The target is the bacterial protein ApaG: MTQLDEIRSDVTTENIRVHSESFYISERSTPMRGLFFFGYRITVTNEGDQAARLLRRHWMISDILGHQEEVKGEGVVGEQPRILPGESYEYTSFCPLPTYRGTMVGTYTMAHDDGTEFEVAIGPFLLFVQQVLN

The starting design is an 83-residue minibinder: SPLEIVRKFFKKLLKEAEEKGIKDKEKLKELLKKRGEEFLKEVEENIKDPDDLEAIRNLFEAYGEQFIKYASNGNYDPPSNFG

This is the structural model for those sequences.
């Protein structure tokens, strides 16, 4: 059983560690109109001994109504970072949903300087509106 | 829906930038400003619900920031999630 209740994911593939953490952005959301604005922060750490460039991303995004959206694209946030051994690359982006809860999971396609491509997992993490307790 | 409206606008904007080969950040900002002012004027004329307008403005701002970053690197993929 995957822990899809967690807003964080941390998975390492071929010495590339991908940490993800989501958060709800209430000030940009309009729940009465079905807009739940989520942000997420990704940290990609090269734990290997070769540089790796992030070439492409592939996301599967799901909501609680059963809708799924597949996203494929070049790079992330307009960049294709080349991450040196021991280096981290961090970015933040957003994911608007029509529901208060959903999931993101995916892969990056990475390449070493010699052109060898490999897939890196982005483990599943939850997008949800956290209940505020007094 | 506010999301569909804003995504449709930025899909068209990215296609225009691609067709014209625009990668320079200042030229992309000029294009966004010109088309965005036209878009927001049409939105405000046709949508009176303040919650819908707020949602559209929030989405427009977020997608606009990503448009500049993506297109300046030659990435003209249709927007659904830029990250």
């Amino acid at each position: 059983m995957t822990q899809l209740d967690e807003i964080r994911s941390d998975v390492t593939t071929e010495n590339i560690r991908v940490h993800s953490e989501s958060f709800y952005i209430s000030e940009r959301s309009t729940p009465m109109r079905g807009l739940f604005f989520f942000g997420y922060r990704i940290t990609v750490t090269n734990e290997g001994d070769q540089a790796a460039r992030l070439l492409r991303r592939h996301w599967m995004i799901s909501d609680i109504l059963g809708h799924q959206e597949e996203v494929k694209g070049e790079g992330v946030v307009g960049e294709q970072p080349r991450i040196l051994p021991g280096e981290s690359y961090e970015y933040t982006s957003f994911c608007p949903l029509p529901t208060y809860r959903g999931t993101m999971v995916g892969t990056y396609t990475m390449a070493h300087d010699d052109g060898t491509e490999f897939e890196v997992a982005i483990g599943p993490f939850l997008l949800f509106v956290q209940q505020v307790l007094n | 829906s506010p999301l569909e409206i804003v995504r449709k606008f930025f899909k068209k904007l990215l296609k225009e930038a691609e067709e014209k080969g625009i990668k320079d950040k200042e030229k992309l900002k000029e294009l966004l400003k010109k088309r965005g002012e036209e878009f927001l004027k049409e939105v405000e004329e046709n949508i009176k619900d303040p919650d819908d307008l707020e949602a559209i403005r929030n989405l427009f701002e977020a997608y606009g920031e990503q448009f500049i970053k993506y297109a300046s690197n030659g990435n003209y993929d249709p927007p659904s999630n830029f990250g």

The site runs from target R28, T30 and R33, across a hydrophobic patch of L35, F37, F94 and P96, to strands carrying R57, I61, E69 and V71 and a loop carrying V77 and G78. The binder covers it mainly with helix 3 and its C-terminal tail. All structures and binding effects here come from computational prediction, not from experiment. Each round makes substitutions in the working design, meaning the best binder so far.

Round 1 is G83->I, at the tip of the tail, where the glycine backbone hydrogen-bonds to target W59, Y91 and S93. The mutant is predicted to bind more avidly than the start, and becomes the working design. The isoleucine nestles against target Y40, I61, V71 and C95, and its backbone now bonds to target R57. It probably fills a hydrophobic pocket that glycine cannot.

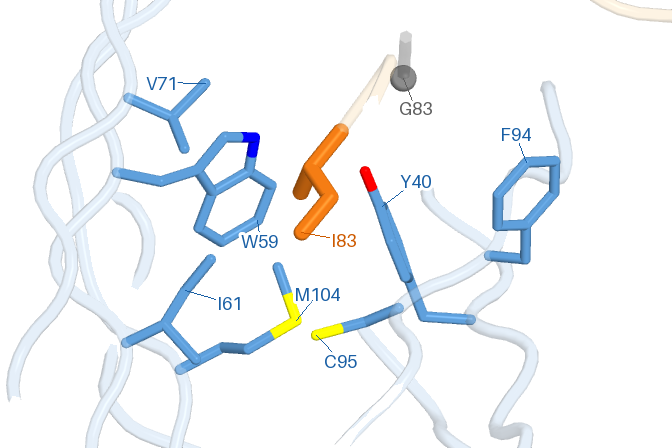
G83->I near target Y40, I61, V71 and C95, with the old binder overlaid on the new pose (old residue gray, new orange, target blue). Here and below, any dashes link polar atoms that lie close in one sampled model; the text follows the consensus of the predictions, so the two can differ.

Round 2 is E54->D + A55->L + I83->L. In helix 3, E54 grazes target T30 and A55 rests on it, while I83 occupies the pocket. The prediction is a probable impairment, so the set is dropped. L55 reaches target L35, but D54 and L83 make no lasting contact. Leucine may be the wrong shape for the pocket, though it is not tested alone.

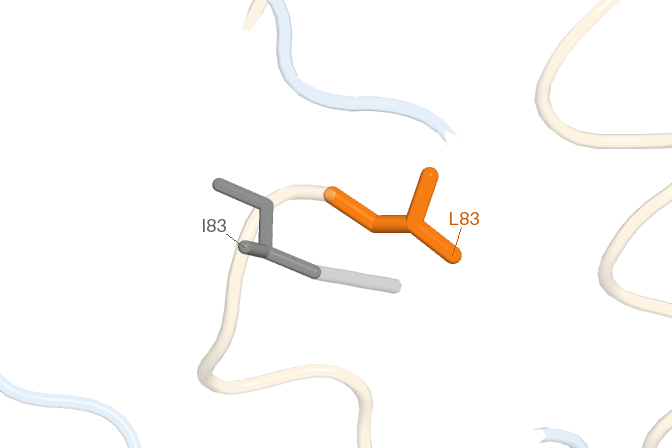
I83->L, with the old binder overlaid on the new pose.

Round 3 is A62->W + Y63->W + N73->S, all in helix 3. A62 touches target F37 and F94, Y63 touches target F94, and N73 meets target G78. When this is modeled, the complex is greatly destabilized, and the set is discarded. The binder cannot be placed reliably, so there are no contacts to interpret. Adjacent tryptophans may simply be too bulky here.

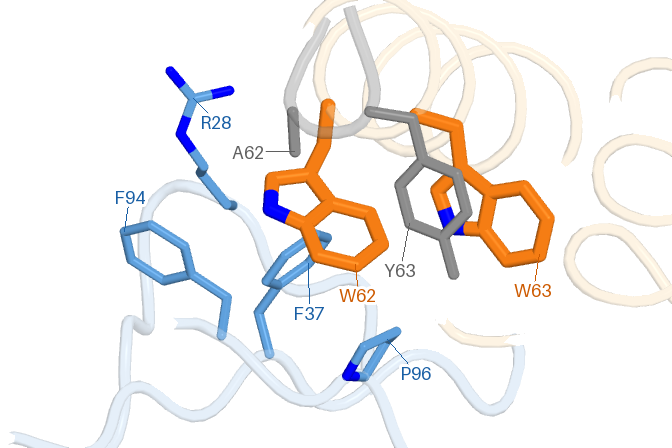
A62->W + Y63->W, with target R28, F37, F94 and P96.

Round 4 is D51->Y + A62->P + Q66->H, also in helix 3. D51 lies against target R33, A62 against target F37 and F94, and Q66 touches target F94 while hydrogen-bonding to S93. The predicted hold on the target tightens greatly, and all three are kept. Y51 adds target M32, P62 adds target R28, and H66 packs against target S93 while retaining the glutamine's contacts. The rings plausibly fit this surface more closely, despite proline's usual cost in a helix, but none can be credited individually.

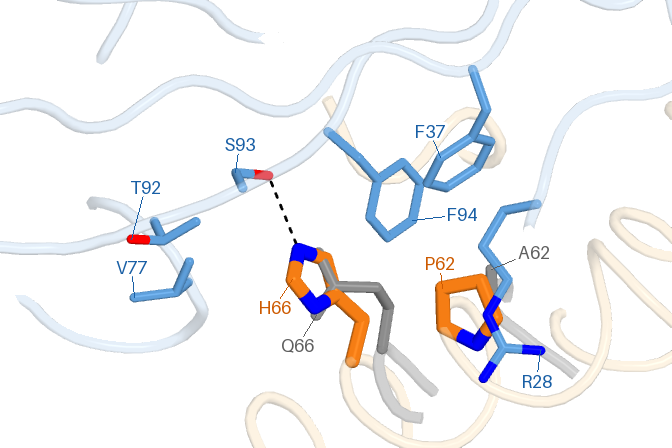
A62->P + Q66->H, with target R28, F37, S93 and F94.

Round 5 is L3->M + E61->P + N81->R. L3 in helix 1 touches target P96, E61 in helix 3 forms a salt bridge with target R28, and N81 in the tail hydrogen-bonds to target E69. In the model this looks like a far worse binder, and it is dropped. M3 keeps its contact and R81 pairs with target E69, but P61 loses the bridge. That loss, or strain from consecutive prolines, could be responsible.

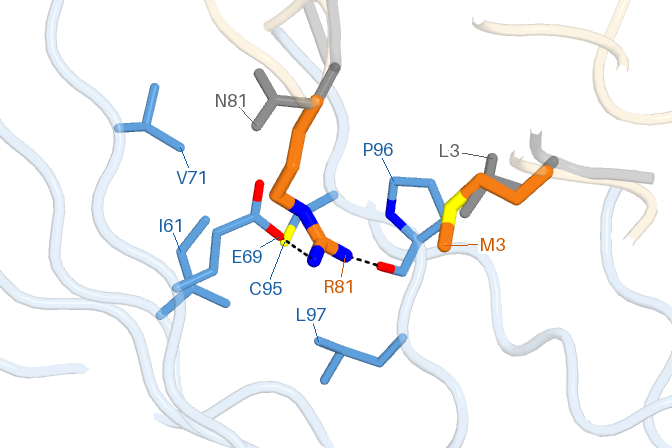
N81->R + L3->M, with target I61, E69, V71 and P96.

Round 6 is Y70->R. This helix 3 tyrosine hydrogen-bonds to target R57 and covers target V77 and G78. The mutant is expected to bind less avidly, so tyrosine stays. The arginine still touches target V77, but gives up the other contacts and puts a positive charge beside target R57. Repulsion has probably replaced a favorable bond.

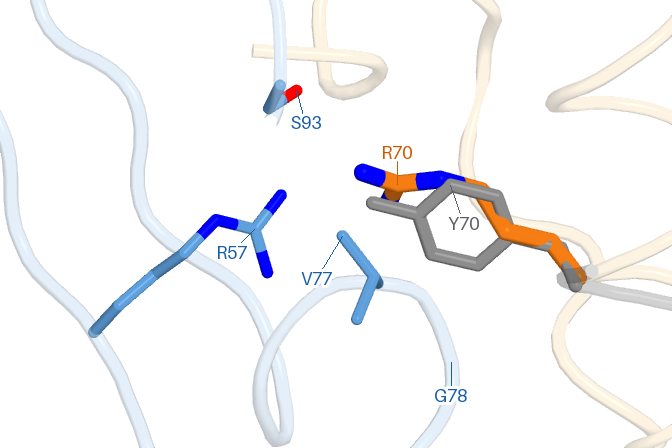
Y70->R, with target R57, V77, G78 and S93.

Round 7 is R57->E + L59->V in helix 3. The binder's own R57 has no stable target contact, and L59 sits on target L35 and F37. The computed verdict is a probable improvement, and both join the working design. V59 keeps the same partners and E57 gains none, while binder N58 adds a backbone hydrogen bond to target R28 and binder P79 meets target R57. Subtle reseating is possible, but contacts at the substituted positions do not explain the gain.

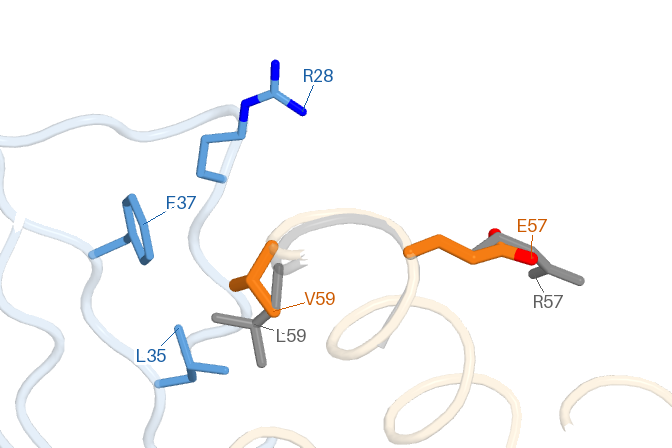
L59->V + R57->E, with target R28, L35 and F37.

Round 8 is D52->E + N58->D + K69->L in helix 3. D52 pairs with target R33, N58 contacts target R28 and bonds to the S29 backbone, and K69 skims target V77, G78 and T92. The modeled complex is strongly destabilized, and nothing is kept. E52 preserves the salt bridge and L69 stays peripheral, but D58 loses the bond to target S29. Aspartate lacks asparagine's hydrogen-bond donor, which may contribute.

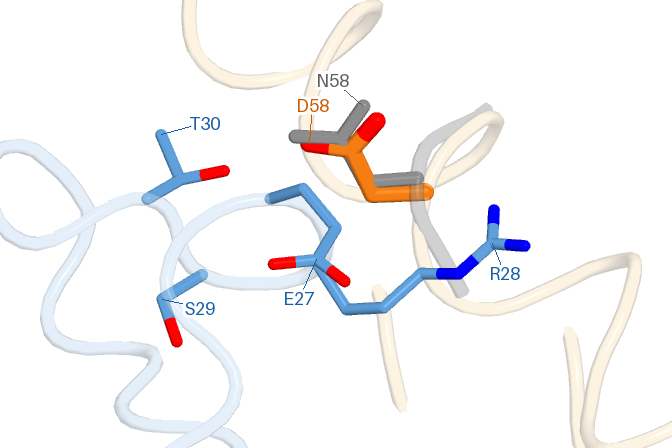
N58->D, with target E27, R28, S29 and T30.

Round 9 is L3->M + Y70->R. L3 now touches target L35 and P96, and Y70 still engages target R57, V77 and G78. The predicted hold loosens sharply, so both are dropped. M3 keeps the leucine's partners, while R70 again sits near target R57. Charge repulsion is the likely shared problem with round 6, although methionine may add a cost.

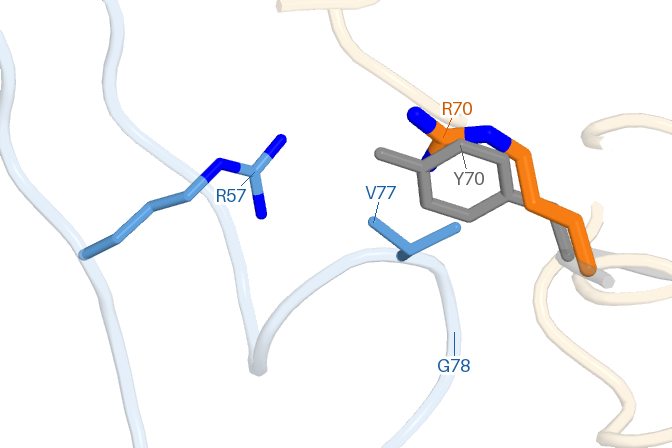
Y70->R, with target R57, V77 and G78.

Round 10 is D49->F + H66->N. D49, in the loop before helix 3, forms a salt bridge with target R33, and H66 lies on target S93 and F94. The variant looks like a much weaker binder in the prediction and is set aside. N66 bonds to target S93 and still touches F94, but F49 finds no partner. The missing salt bridge is a reasonable suspect.

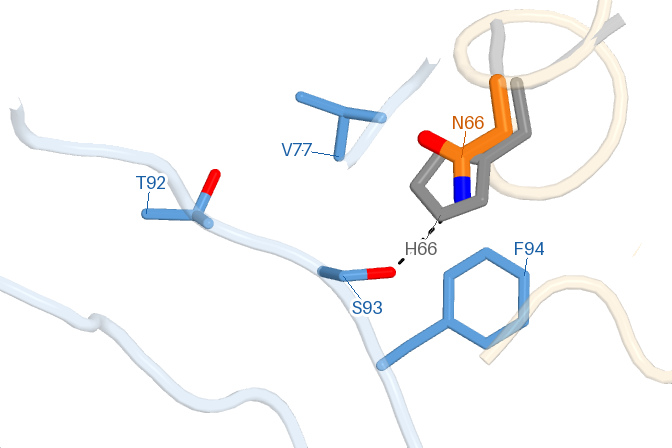
H66->N, with target V77, T92, S93 and F94.

Round 11 is H66->L + K69->W + P79->M. H66 contacts target S93 and F94, K69 is at the interface's fringe, and P79 in the tail rests on target R57, V71 and G73. The mutant is predicted to bind far less avidly and is discarded. L66 retains only target F94, W69 hardly engages, and M79 comes away. Binder N81 and I83 also lose target E69 and C95 respectively, suggesting that the rigid proline helps position the tail.

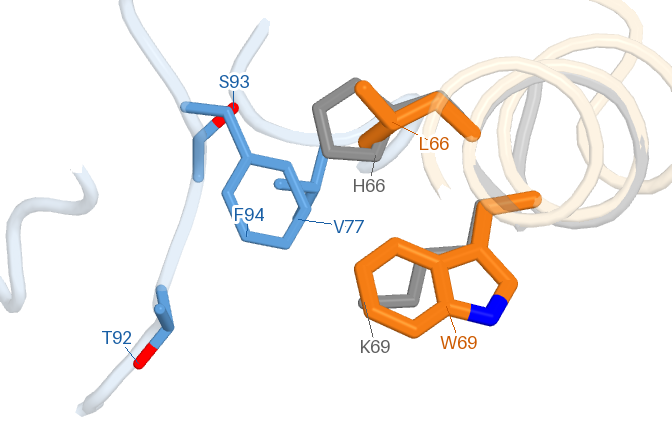
H66->L + K69->W, with target V77, T92, S93 and F94.

Round 12 is L3->W + F82->I. L3 sits on target L35 and P96, while F82 in the tail only brushes target S93 and F94. The computed result is a probable large impairment, and neither is kept. W3 has the same partners and I82 stays marginal, while binder A55 and P79 lose target T30 and R57 respectively. These scattered changes do not identify a cause.

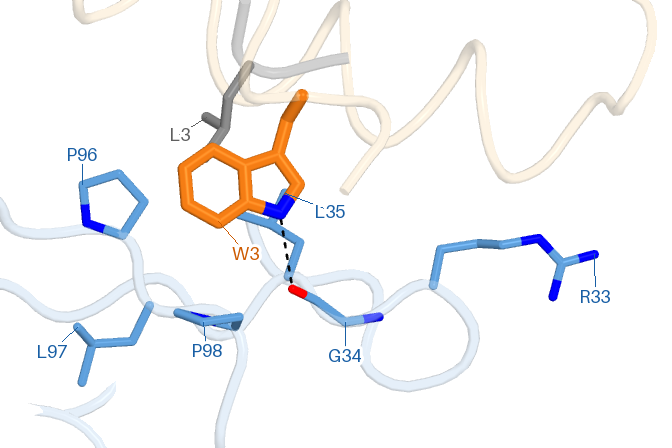
L3->W, with target R33, L35, P96 and P98.

Round 13 is H66->R + Y70->F + N73->L. H66 covers target S93 and F94, Y70 engages target R57, V77 and G78, and N73 also touches that glycine. When modeled, the complex is heavily destabilized, so the working design stands. R66 bonds to target S93 but leaves F94, and F70 and L73 touch only target G78. Losing the tyrosine hydroxyl, and with it the bond to target R57, probably accounts for part of this.

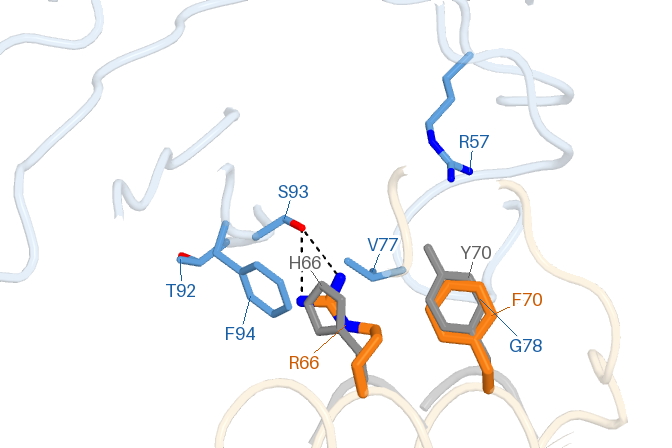
H66->R + Y70->F, with target R57, G78, S93 and F94.

Round 14 is Y63->F + P79->K + F82->L. Y63 touches target F94, P79 lies on target R57, V71 and G73, and F82 grazes target S93 and F94. The modeled hold loosens, and the set is dropped. L82 settles onto target F37, F94 and P96, but F63 disengages and K79 only skims target E69. The new packing apparently cannot offset the losses.

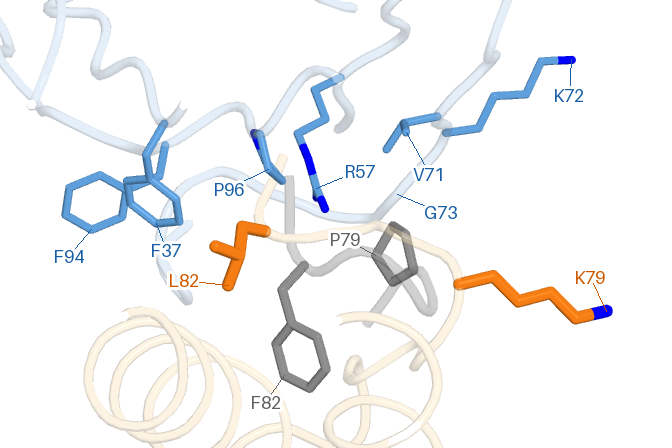
F82->L + P79->K, with target F37, R57, V71, F94 and P96.

Round 15 is F82->A alone, removing a ring in light contact with target S93 and F94. The variant looks like a far worse binder in the model, so phenylalanine stays. The pose shifts: A82 meets target I61, while binder N58, E61 and H66 lose contacts with target S29, R28 and S93 respectively. The ring may therefore help set the binding geometry despite touching little itself.

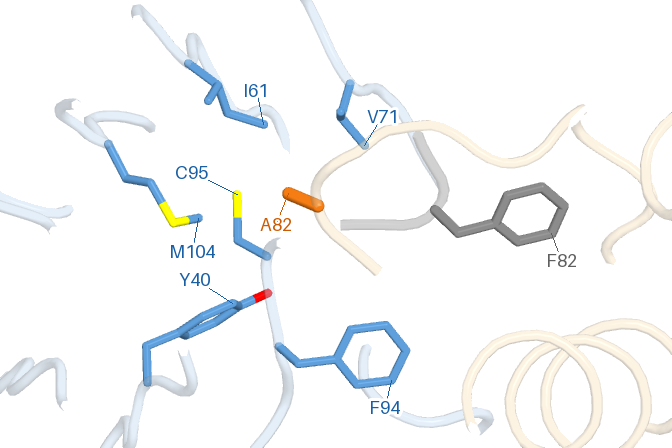
F82->A near target Y40, I61, V71 and F94, with the old binder overlaid on the new pose.

Round 16 is R7->M + D49->G + N58->M. R7 in helix 1 brushes target P96, D49 pairs with target R33, and N58 bonds to target R28 and S29. The mutant is expected to bind much less avidly and is not kept. M7 and G49 make no stable contact, and M58 holds target R28 but loses S29. The loss of these polar anchors plausibly unsettles the start of helix 3, where packing also thins.

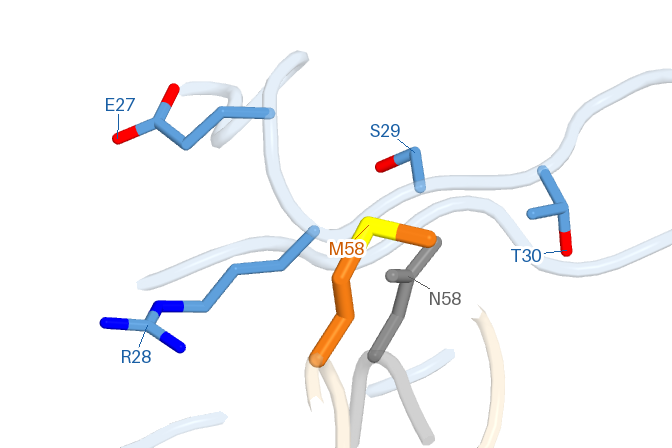
N58->M, with target E27, R28, S29 and T30.

Round 17 is L3->I + D49->Y + N58->W. The old residues contact target L35 and P96, target R33, and target R28 and S29, in that order. The prediction is a probable severe impairment, and the set is discarded. I3 keeps its partners, but Y49 loses the salt bridge and W58 the bond to target S29. Aromatic bulk seems a poor replacement for those interactions.

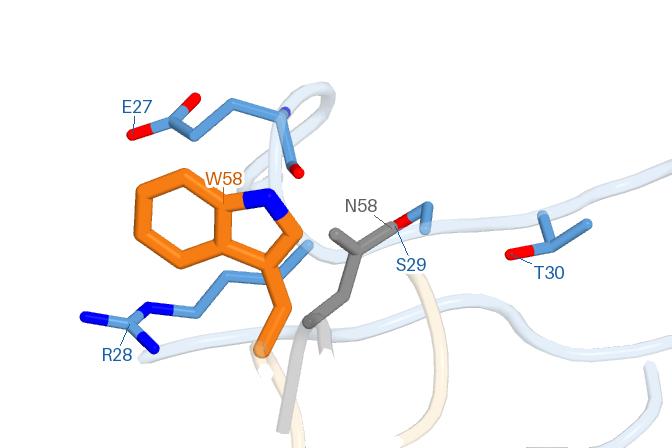
N58->W, with target E27, R28, S29 and T30.

Round 18 is E54->N + P62->Q + N75->S. E54 grazes target T30, P62 fits against target R28, F37 and F94, and N75 in the tail skims target E74 and G78. The modeled complex is greatly destabilized, and all three are dropped. N54 and Q62 gain hydrogen bonds to target T30 and R28 respectively, while S75 detaches and binder N58 loses target S29. The added bonds may come at the expense of overall fit.

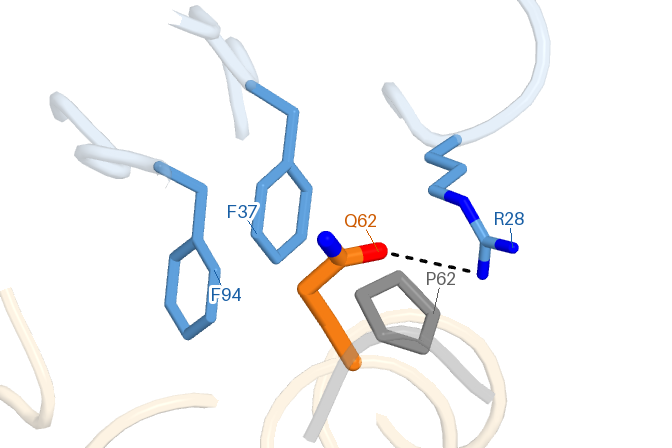
P62->Q, with target R28, F37 and F94.

Round 19 is R7->L + Y51->F + N58->D. R7 lightly touches target P96, Y51 covers target T30, M32 and R33, and N58 bonds to target R28 and S29. The predicted hold loosens greatly, and the set is not kept. L7 makes no lasting contact, F51 retains the tyrosine's partners, and D58 again loses target S29. Every replacement of N58 loses that bond, which suggests it matters, though none is tested alone.

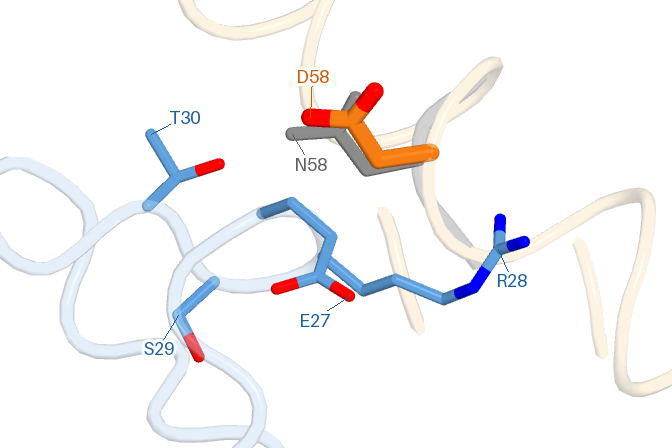
N58->D, with target E27, R28, S29 and T30.

The best design overall comes from round 7 and carries D51->Y + R57->E + L59->V + A62->P + Q66->H + G83->I. It has a confidently modeled interface and is predicted to bind far better than the start: SPLEIVRKFFKKLLKEAEEKGIKDKEKLKELLKKRGEEFLKEVEENIKDPYDLEAIENVFEPYGEHFIKYASNGNYDPPSNFI

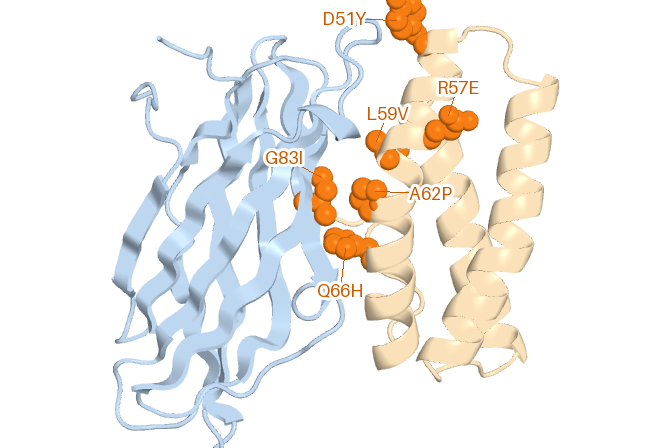
The final complex, with the target pale blue, the binder pale orange and side chains that differ from the start as orange spheres.

Against this target, the predictions favor a closely fitted helix and an anchored tail. The clearest single gain is isoleucine at binder position 83, which ends up against target I61, V71, C95 and P96. The tail also does best with P79 on target V71, N81 bonded to target E69, and a large ring at 82. Along helix 3, the favored set is an aromatic at 51 over target M32 and R33, compact V59 and P62 on the hydrophobic patch, and Y63 and H66 on target F94, with L3 assisting from helix 1. Most of these preferences are inferred from grouped substitutions.

The target's arginines appear to want acidic or hydrogen-bonding partners: binder D49 and D52 for target R33, binder E61 and N58 for target R28 and the neighboring S29 backbone, and binder Y70 for target R57. In the binder, the predictions argue most directly against a positive charge at 70 or alanine at 82, and more tentatively against paired tryptophans at 62 and 63, a second proline at 61, or replacing D49, N58 or P79.